Mutations in a nanobody designed against 26S proteasome non-ATPase subunit 5

The target is non-ATPase subunit 5 of the 26S proteasome, from Euarchontoglires, possibly a single domain of it. The site is largely helical, with a short strand and adjoining loops, and mixes hydrophobic and polar side chains.

Target sequence: MRIGYQAKNASTELKIRCLDAVSSLLYLPPEQQTDDLLRMTESWFSSLSQDPLELFRGISSQPFPELHCAALKVFTAIANQPWAQKLMFNSPGFVEYVMDRSVERDKASKDAKYELVKALANSKTIAEIFGNPNYLRLRTYLSEGPYYVKPVSTTAVEGAE

Starting nanobody: QVQLQESGGGLVQTGGSLRLSCKASGRIFRFDLMAWSRQAPGKQREFVASIDWSDDRTYYSGSVKGRFTVSRDNAKETVYLQMNDLKPEDSAVYYCAALSASGSLDEPTISAYWGRGTQVTVSS

The two are predicted to dock like this:
Amino acid sequence: MRIGYQAKNASTELKIRCLDAVSSLLYLPPEQQTDDLLRMTESWFSSLSQDPLELFRGISSQPFPELHCAALKVFTAIANQPWAQKLMFNSPGFVEYVMDRSVERDKASKDAKYELVKALANSKTIAEIFGNPNYLRLRTYLSEGPYYVKPVSTTAVEGAE
Amino acid sequence: QVQLQESGGGLVQTGGSLRLSCKASGRIFRFDLMAWSRQAPGKQREFVASIDWSDDRTYYSGSVKGRFTVSRDNAKETVYLQMNDLKPEDSAVYYCAALSASGSLDEPTISAYWGRGTQVTVSS
Repeated sequence: MRIGYQAKNASTELKIRCLDAVSSLLYLPPEQQTDDLLRMTESWFSSLSQDPLELFRGISSQPFPELHCAALKVFTAIANQPWAQKLMFNSPGFVEYVMDRSVERDKASKDAKYELVKALANSKTIAEIFGNPNYLRLRTYLSEGPYYVKPVSTTAVEGAE
Repeated sequence: QVQLQESGGGLVQTGGSLRLSCKASGRIFRFDLMAWSRQAPGKQREFVASIDWSDDRTYYSGSVKGRFTVSRDNAKETVYLQMNDLKPEDSAVYYCAALSASGSLDEPTISAYWGRGTQVTVSS
């Protein structure tokens, strides 16, 4: 049986420190990704809530760029772990959330999203788990860079002249 | 406010031993796990060892397995890392971390803590 609490009325700063600690705890360098340690990080992530991906995505949707970046760092920490890729692929709307550049408006948030995309795109298992179409979307995102802005189609009516 | 304090670091010769301690202070709730990580200059922080609070299951990175032992003392709310057969590659700042998750189904609460670290230096 496990019992634990987060401090009431936690400030944005405390939330960021907590998310950074979670990221550091869950991260495994590729050379440390044995079956045993991958089961360990999967178990830890699963224990965080009934739906940890949605927990962190919900935190990222708050109107504080620093929290958005900290939540993206949690996803980045697990991005190249196969169990996490399976969770992401099977979570409704999560892949589209990753690919959606319009979510991030400031430089730091764009940089954080790009690091997530890079970690996913460089994983040896991502094409198998996400499928080739989504893998190509990640590679395109990576090649375009963190600050790419898609051309906006203009519905301009030029006056007859 | 919970704080984790590492101690027991220092300078030791190759082949030597050290015992690190991690003690929680402040208002303490039960943790789900406690873990040791380390960071050498110019490298990313890496996992070393952990102990799950519910069943005392331990995990070790491949680089320390067989040389390091993690244990805990529930009465003192302290986790230990016994480091034997130390190598220069083990030189790093060692951090203790704790993770606790609880709350209702509708409002989950996550608590994670890191200590400030203790330096371990292994001379060749």

All structures and outcomes here reflect how a structure prediction model sees the interface, and none is a laboratory measurement. Numbering is sequential along each chain, not by an antibody convention. Each candidate is made from and compared with the current lead, initially the starting nanobody.

Candidate 1. Mutating Leu33 to Pro in CDR1 makes predicted binding much weaker. Leu33 lies against target Leu25 and Trp44, whereas the mutant cannot be placed reliably. Proline probably covers this hydrophobic patch poorly and may distort the loop.

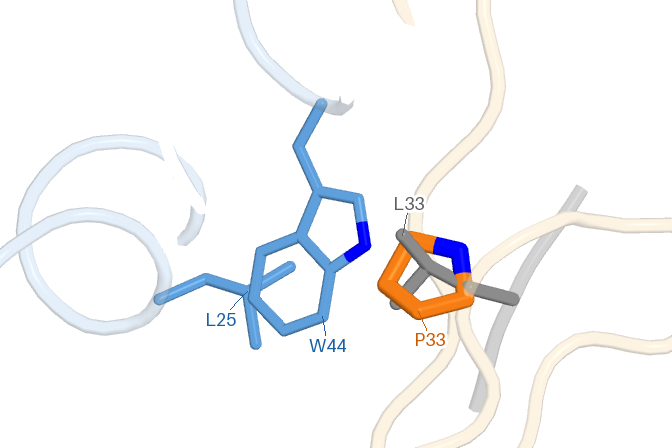
Leu33 to Pro near target Leu25 and Trp44, with the old side chain gray, the new one orange and target residues blue. Only one of the repeated predictions is pictured each time, with dashes for its possible hydrogen bonds; the discussion ignores those that don't recur across predictions.

Candidate 2. With Tyr59 to Ile in CDR2 and Leu105 to Asn in CDR3, the modelled interface deteriorates sharply. In the lead, Tyr59 covers target Asp36, Leu37 and Met40, and Leu105 meets target Gln50. No dependable binding mode remains, and the loss of either the ring or the nonpolar leucine could be responsible.

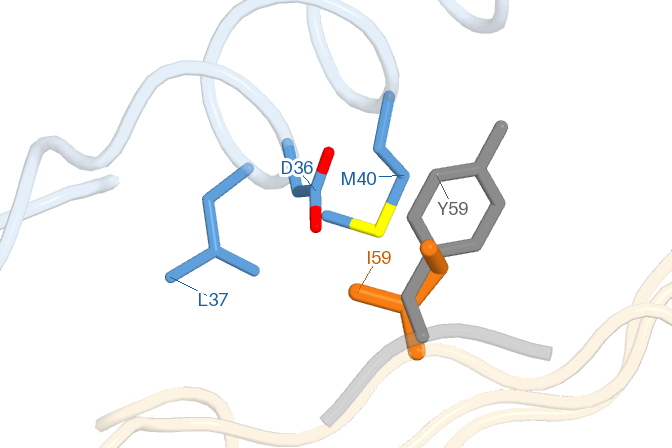
Tyr59 to Ile near target Asp36, Leu37 and Met40.

Candidate 3. Ile110 to Leu and Ser111 to Asp, both in CDR3, are together predicted to be very harmful. Ile110 nestles among target Leu48, Leu55 and Phe56, and Ser111 hydrogen-bonds to the backbone of target Tyr5. The mutant's position is uncertain, perhaps because leucine branches differently or aspartate brings charge against that backbone.

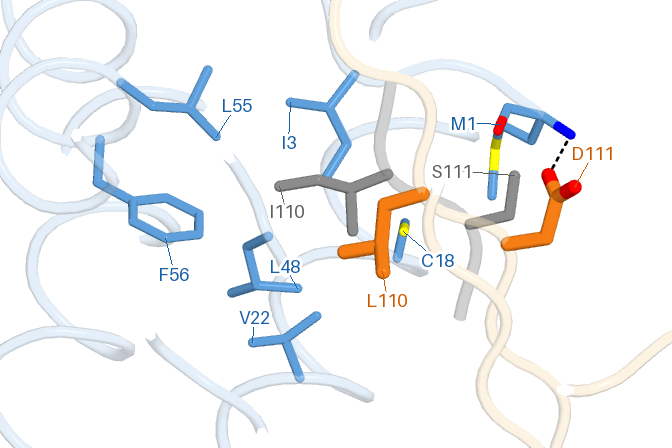
Ile110 to Leu and Ser111 to Asp, with target residues including Leu48, Leu55 and Phe56.

Candidate 4. Asp32 to Tyr in CDR1 with Ser100 to Leu in CDR3 gives weaker predicted binding. Neither original residue touches the target consistently, nor does Leu100. Tyr32 reaches target Ser47, but the nanobody shifts and its Leu105 leaves target Gln50, suggesting that the added bulk disturbs the fit.

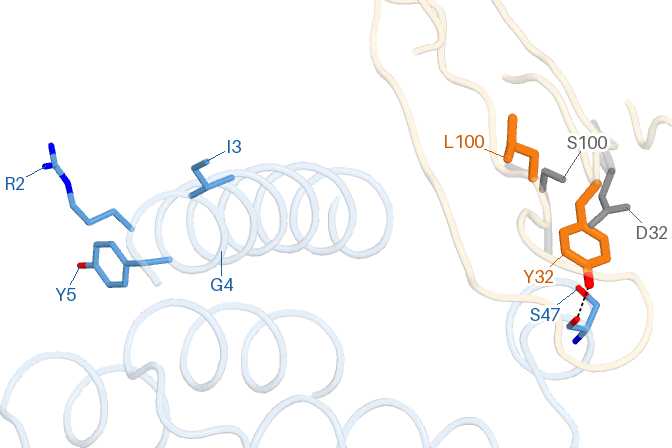
Asp32 to Tyr and Ser100 to Leu, with target Arg2 through Tyr5 and Ser47.

Candidate 5. Phe31 to Gly in CDR1 is predicted to be harmless but brings no gain, so it is not retained. Neither residue makes a lasting target contact, which probably explains why the ring is dispensable.

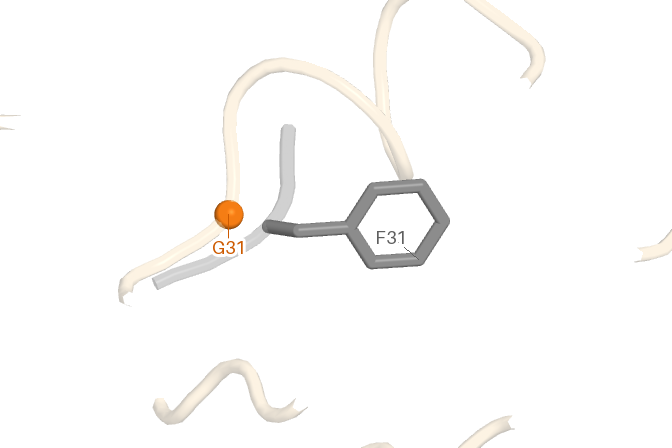
Phe31 to Gly, with no target residue near enough to draw.

Candidate 6. Leu99 to Gly and Ser100 to Asn in CDR3 cause the modelled interface to deteriorate severely. Leu99 rests on target Leu25 and Leu48; Gly99 only grazes target Leu25 and Trp44, and Asn100 brushes the same tryptophan. Nanobody Pro108 gains target Leu55, but nanobody Leu105 and Ile110 lose target Gln50 and Leu48, respectively. Removing a hydrophobic support plausibly unsettles the loop.

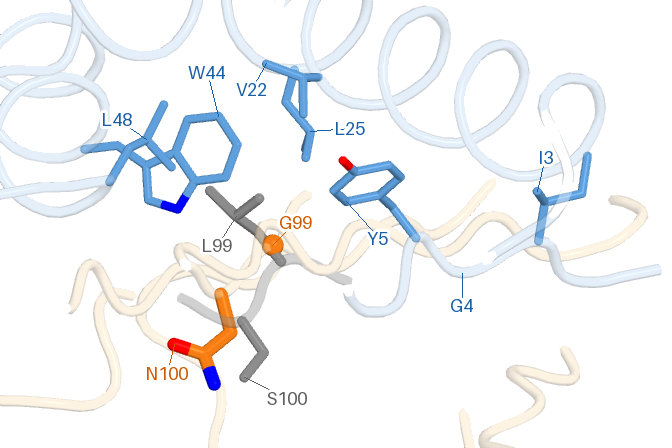
Leu99 to Gly and Ser100 to Asn, with target residues including Leu25, Trp44 and Leu48.

Candidate 7. Predicted binding is far weaker with Tyr59 to Ala and Ile110 to Pro, and no credible complex emerges. The mutations remove the ring over target Met40 and the side chain among target Leu48, Leu55 and Phe56. Either loss of packing could suffice.

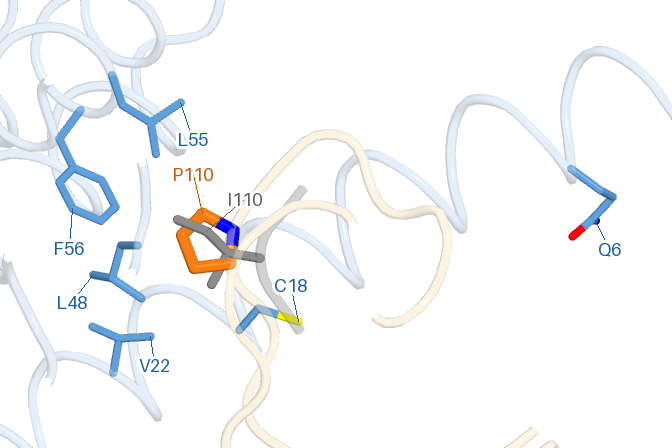
Ile110 to Pro, with target residues including Leu48, Leu55 and Phe56.

Candidate 8. Ile110 to Ala with Ala112 to Ile in CDR3 is predicted to be highly harmful. The model finds no trustworthy placement. Alanine may leave a gap beside target Leu48, while isoleucine may crowd the spot where nanobody Ala112 meets target Ala21.

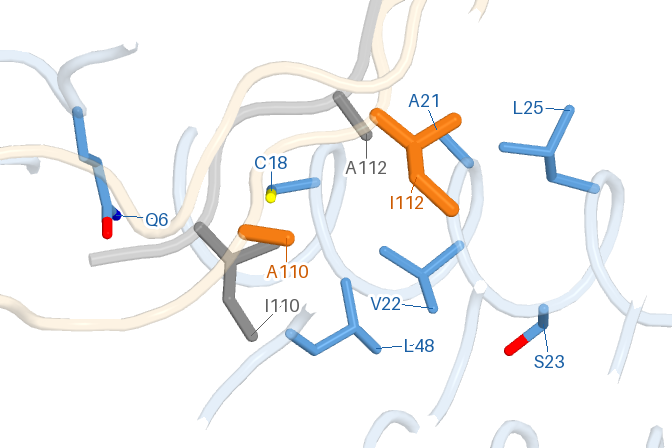
Ile110 to Ala and Ala112 to Ile, overlaid on the lead's pose, with target residues including Ala21 and Leu48.

Candidate 9. With Leu33 to Phe, the modelled interface improves, and this becomes the current lead. Leucine touches target Leu25 and Trp44; phenylalanine touches target Trp44 and Ser47. A broad aromatic face may suit the neighbouring indole.

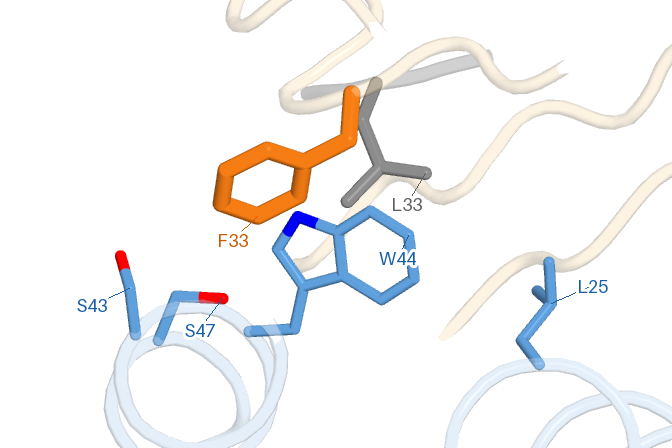
Leu33 to Phe near target Leu25, Ser43, Trp44 and Ser47.

Candidate 10. Tyr59 to Trp with Ala101 to Val in CDR3 gives stronger predicted binding, and both are carried forward. Trp59 keeps target Asp36 and Met40 while exchanging Leu37 for Arg39. Val101, like the alanine, meets target Leu48. Both offer more nonpolar surface, though their contributions cannot be separated.

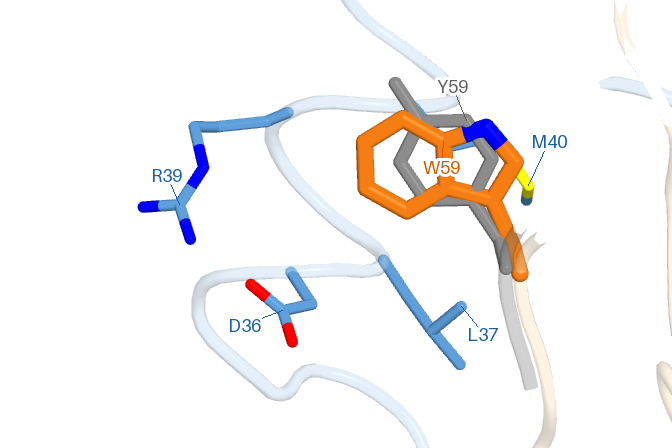
Tyr59 to Trp near target Asp36, Leu37, Arg39 and Met40.

Candidate 11. Phe33 to Leu with Asp106 to Glu in CDR3 leaves predicted binding essentially unchanged, and the lead stands. Either residue at 33 contacts target Trp44. Asp106 only skims target Tyr5 and Gln50, whereas the longer Glu106 settles against Gln50, and nanobody Leu105 gains target Ser49. These gains may offset the loss of the ring, or the ring may matter little in this background.

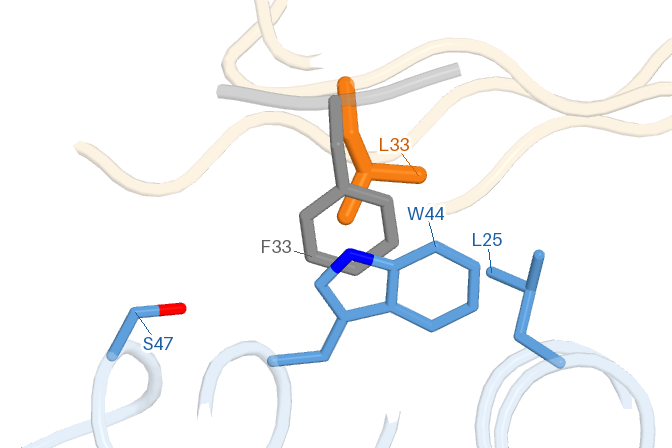
Phe33 to Leu near target Leu25, Trp44 and Ser47.

Candidate 12. The modelled interface deteriorates greatly with Trp59 to Leu and Pro108 to Phe in CDR3. The lead sets Trp59 against target Asp36, Arg39 and Met40, and Pro108 against target Ser49; the mutant has no well-defined position. Position 59 again loses its ring, but replacing proline could also disrupt the loop's shape.

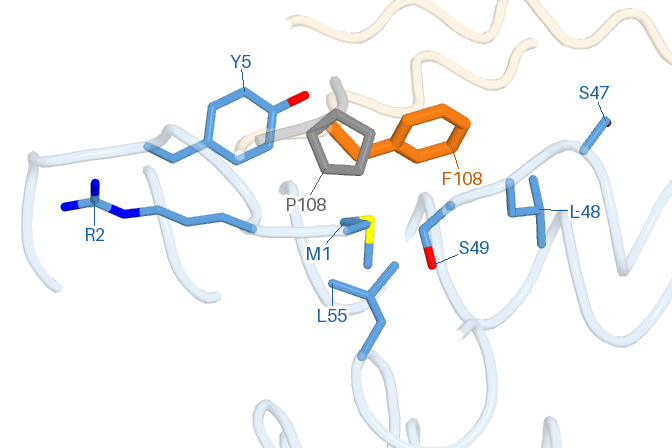
Pro108 to Phe, with target residues including Leu48, Ser49 and Leu55.

Candidate 13. Asp32 to Leu is predicted to be helpful and joins the current lead. Unlike the aspartate, Leu32 contacts target Ser47, while nanobody Pro108 gains target Leu55 and nanobody Ile110 gains target Cys18. Tyr32 also reached Ser47 in candidate 4, so that contact alone is no guarantee; leucine's smaller size, or the absence of the Ser100 mutation, may make the difference.

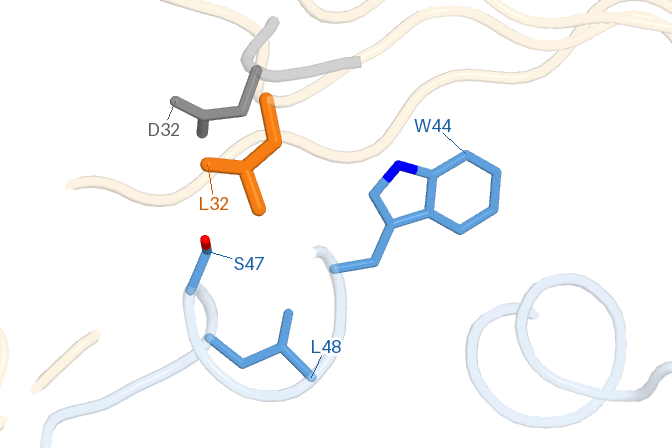
Asp32 to Leu near target Trp44, Ser47 and Leu48.

Candidate 14. Met34 to Leu in CDR1 with Leu105 to Met makes predicted binding stronger, and both are retained. Position 34 has no consistent target contact before or after. Met105 preserves the leucine's contacts with target Ser49 and Gln50, including a backbone-to-backbone hydrogen bond to Gln50, while nanobody Ile110 loses target Cys18. The contacts do not explain the gain.

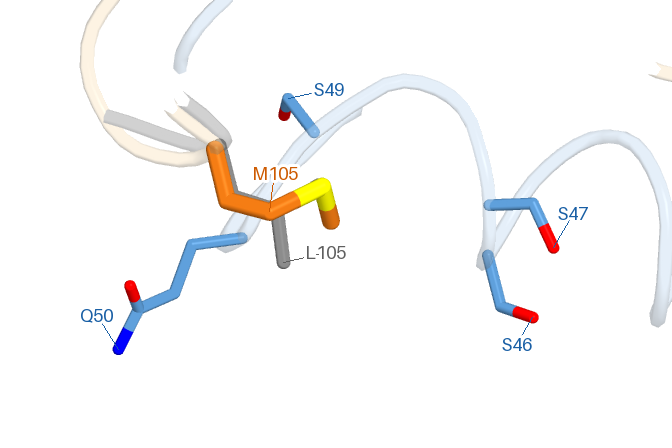
Leu105 to Met near target Ser46, Ser47, Ser49 and Gln50.

Candidate 15. Leu99 to Lys and Tyr113 to Leu in CDR3 are predicted to be severely harmful, leaving no reliable complex. In the lead, Leu99 lies against target Val22 and Leu25, and Tyr113 makes no persistent target contact. Burying a charge on that hydrophobic patch is the likelier cause, although the tyrosine may support the loop.

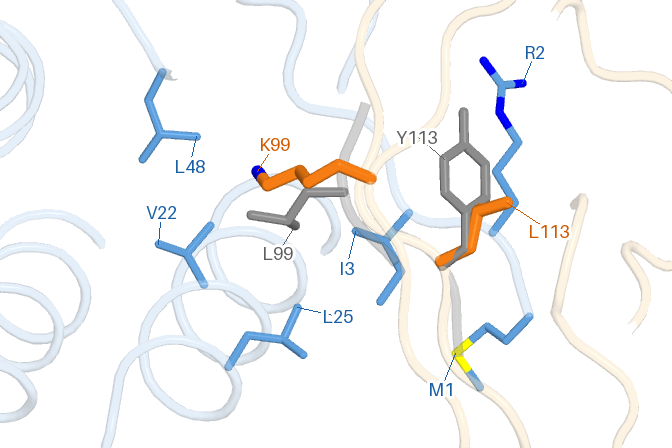
Leu99 to Lys and Tyr113 to Leu, overlaid on the lead's pose, with target residues including Val22, Leu25 and Leu48.

Candidate 16. Thr109 to Ile in CDR3 has little effect on the modelled interface and is not retained. Threonine rests against target Gln6, while isoleucine only brushes target Tyr5 and Gln6. This polar edge apparently offers little to a more hydrophobic side chain.

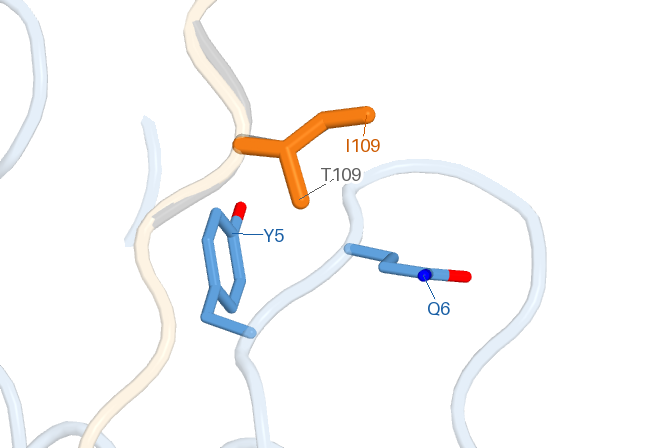
Thr109 to Ile near target Tyr5 and Gln6.

The best design is candidate 14, which carries the new residues Leu32, Phe33, Leu34, Trp59, Val101 and Met105. Its interface is confidently modelled, and its predicted binding is much stronger than the starting nanobody's.

Final nanobody: QVQLQESGGGLVQTGGSLRLSCKASGRIFRFLFLAWSRQAPGKQREFVASIDWSDDRTWYSGSVKGRFTVSRDNAKETVYLQMNDLKPEDSAVYYCAALSVSGSMDEPTISAYWGRGTQVTVSS

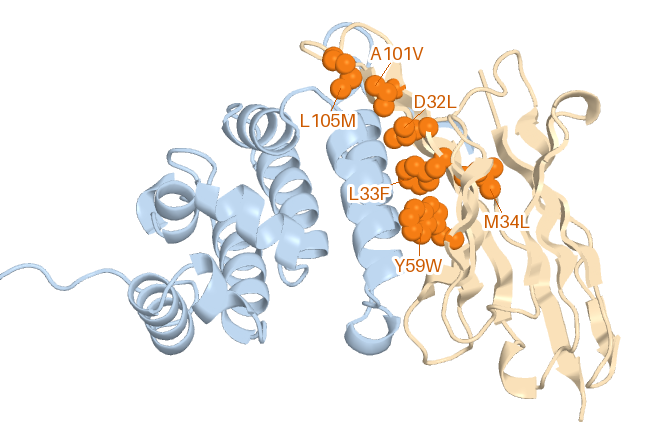
The final complex, with the target pale blue, the nanobody pale orange and side chains differing from the start as orange spheres.

The predictions favor hydrophobic coverage of target Val22, Leu25, Trp44 and Leu48, supplied by nanobody Phe33, Leu99, Val101 and Ile110, with leucine also workable at 33 alongside Glu106. They favor an aromatic residue at nanobody position 59 over target Asp36, Arg39 and Met40, Leu32 beside target Ser47, and Met105 or Leu105 along target Ser49 and Gln50. Untested supporting contacts include hydrogen bonds from nanobody Asp52 to target Trp44 and nanobody Phe47 to target Gln32, the latter through backbone, and a salt bridge from nanobody Lys65 to target Asp36.

On the nanobody, the predictions disfavor proline at 33, non-aromatic residues at 59, glycine or lysine at 99, and replacement of Pro108 or Ile110, although all but the first rest on paired mutations. Positions 31 and 109 tolerate the substitutions tried, without predicted benefit.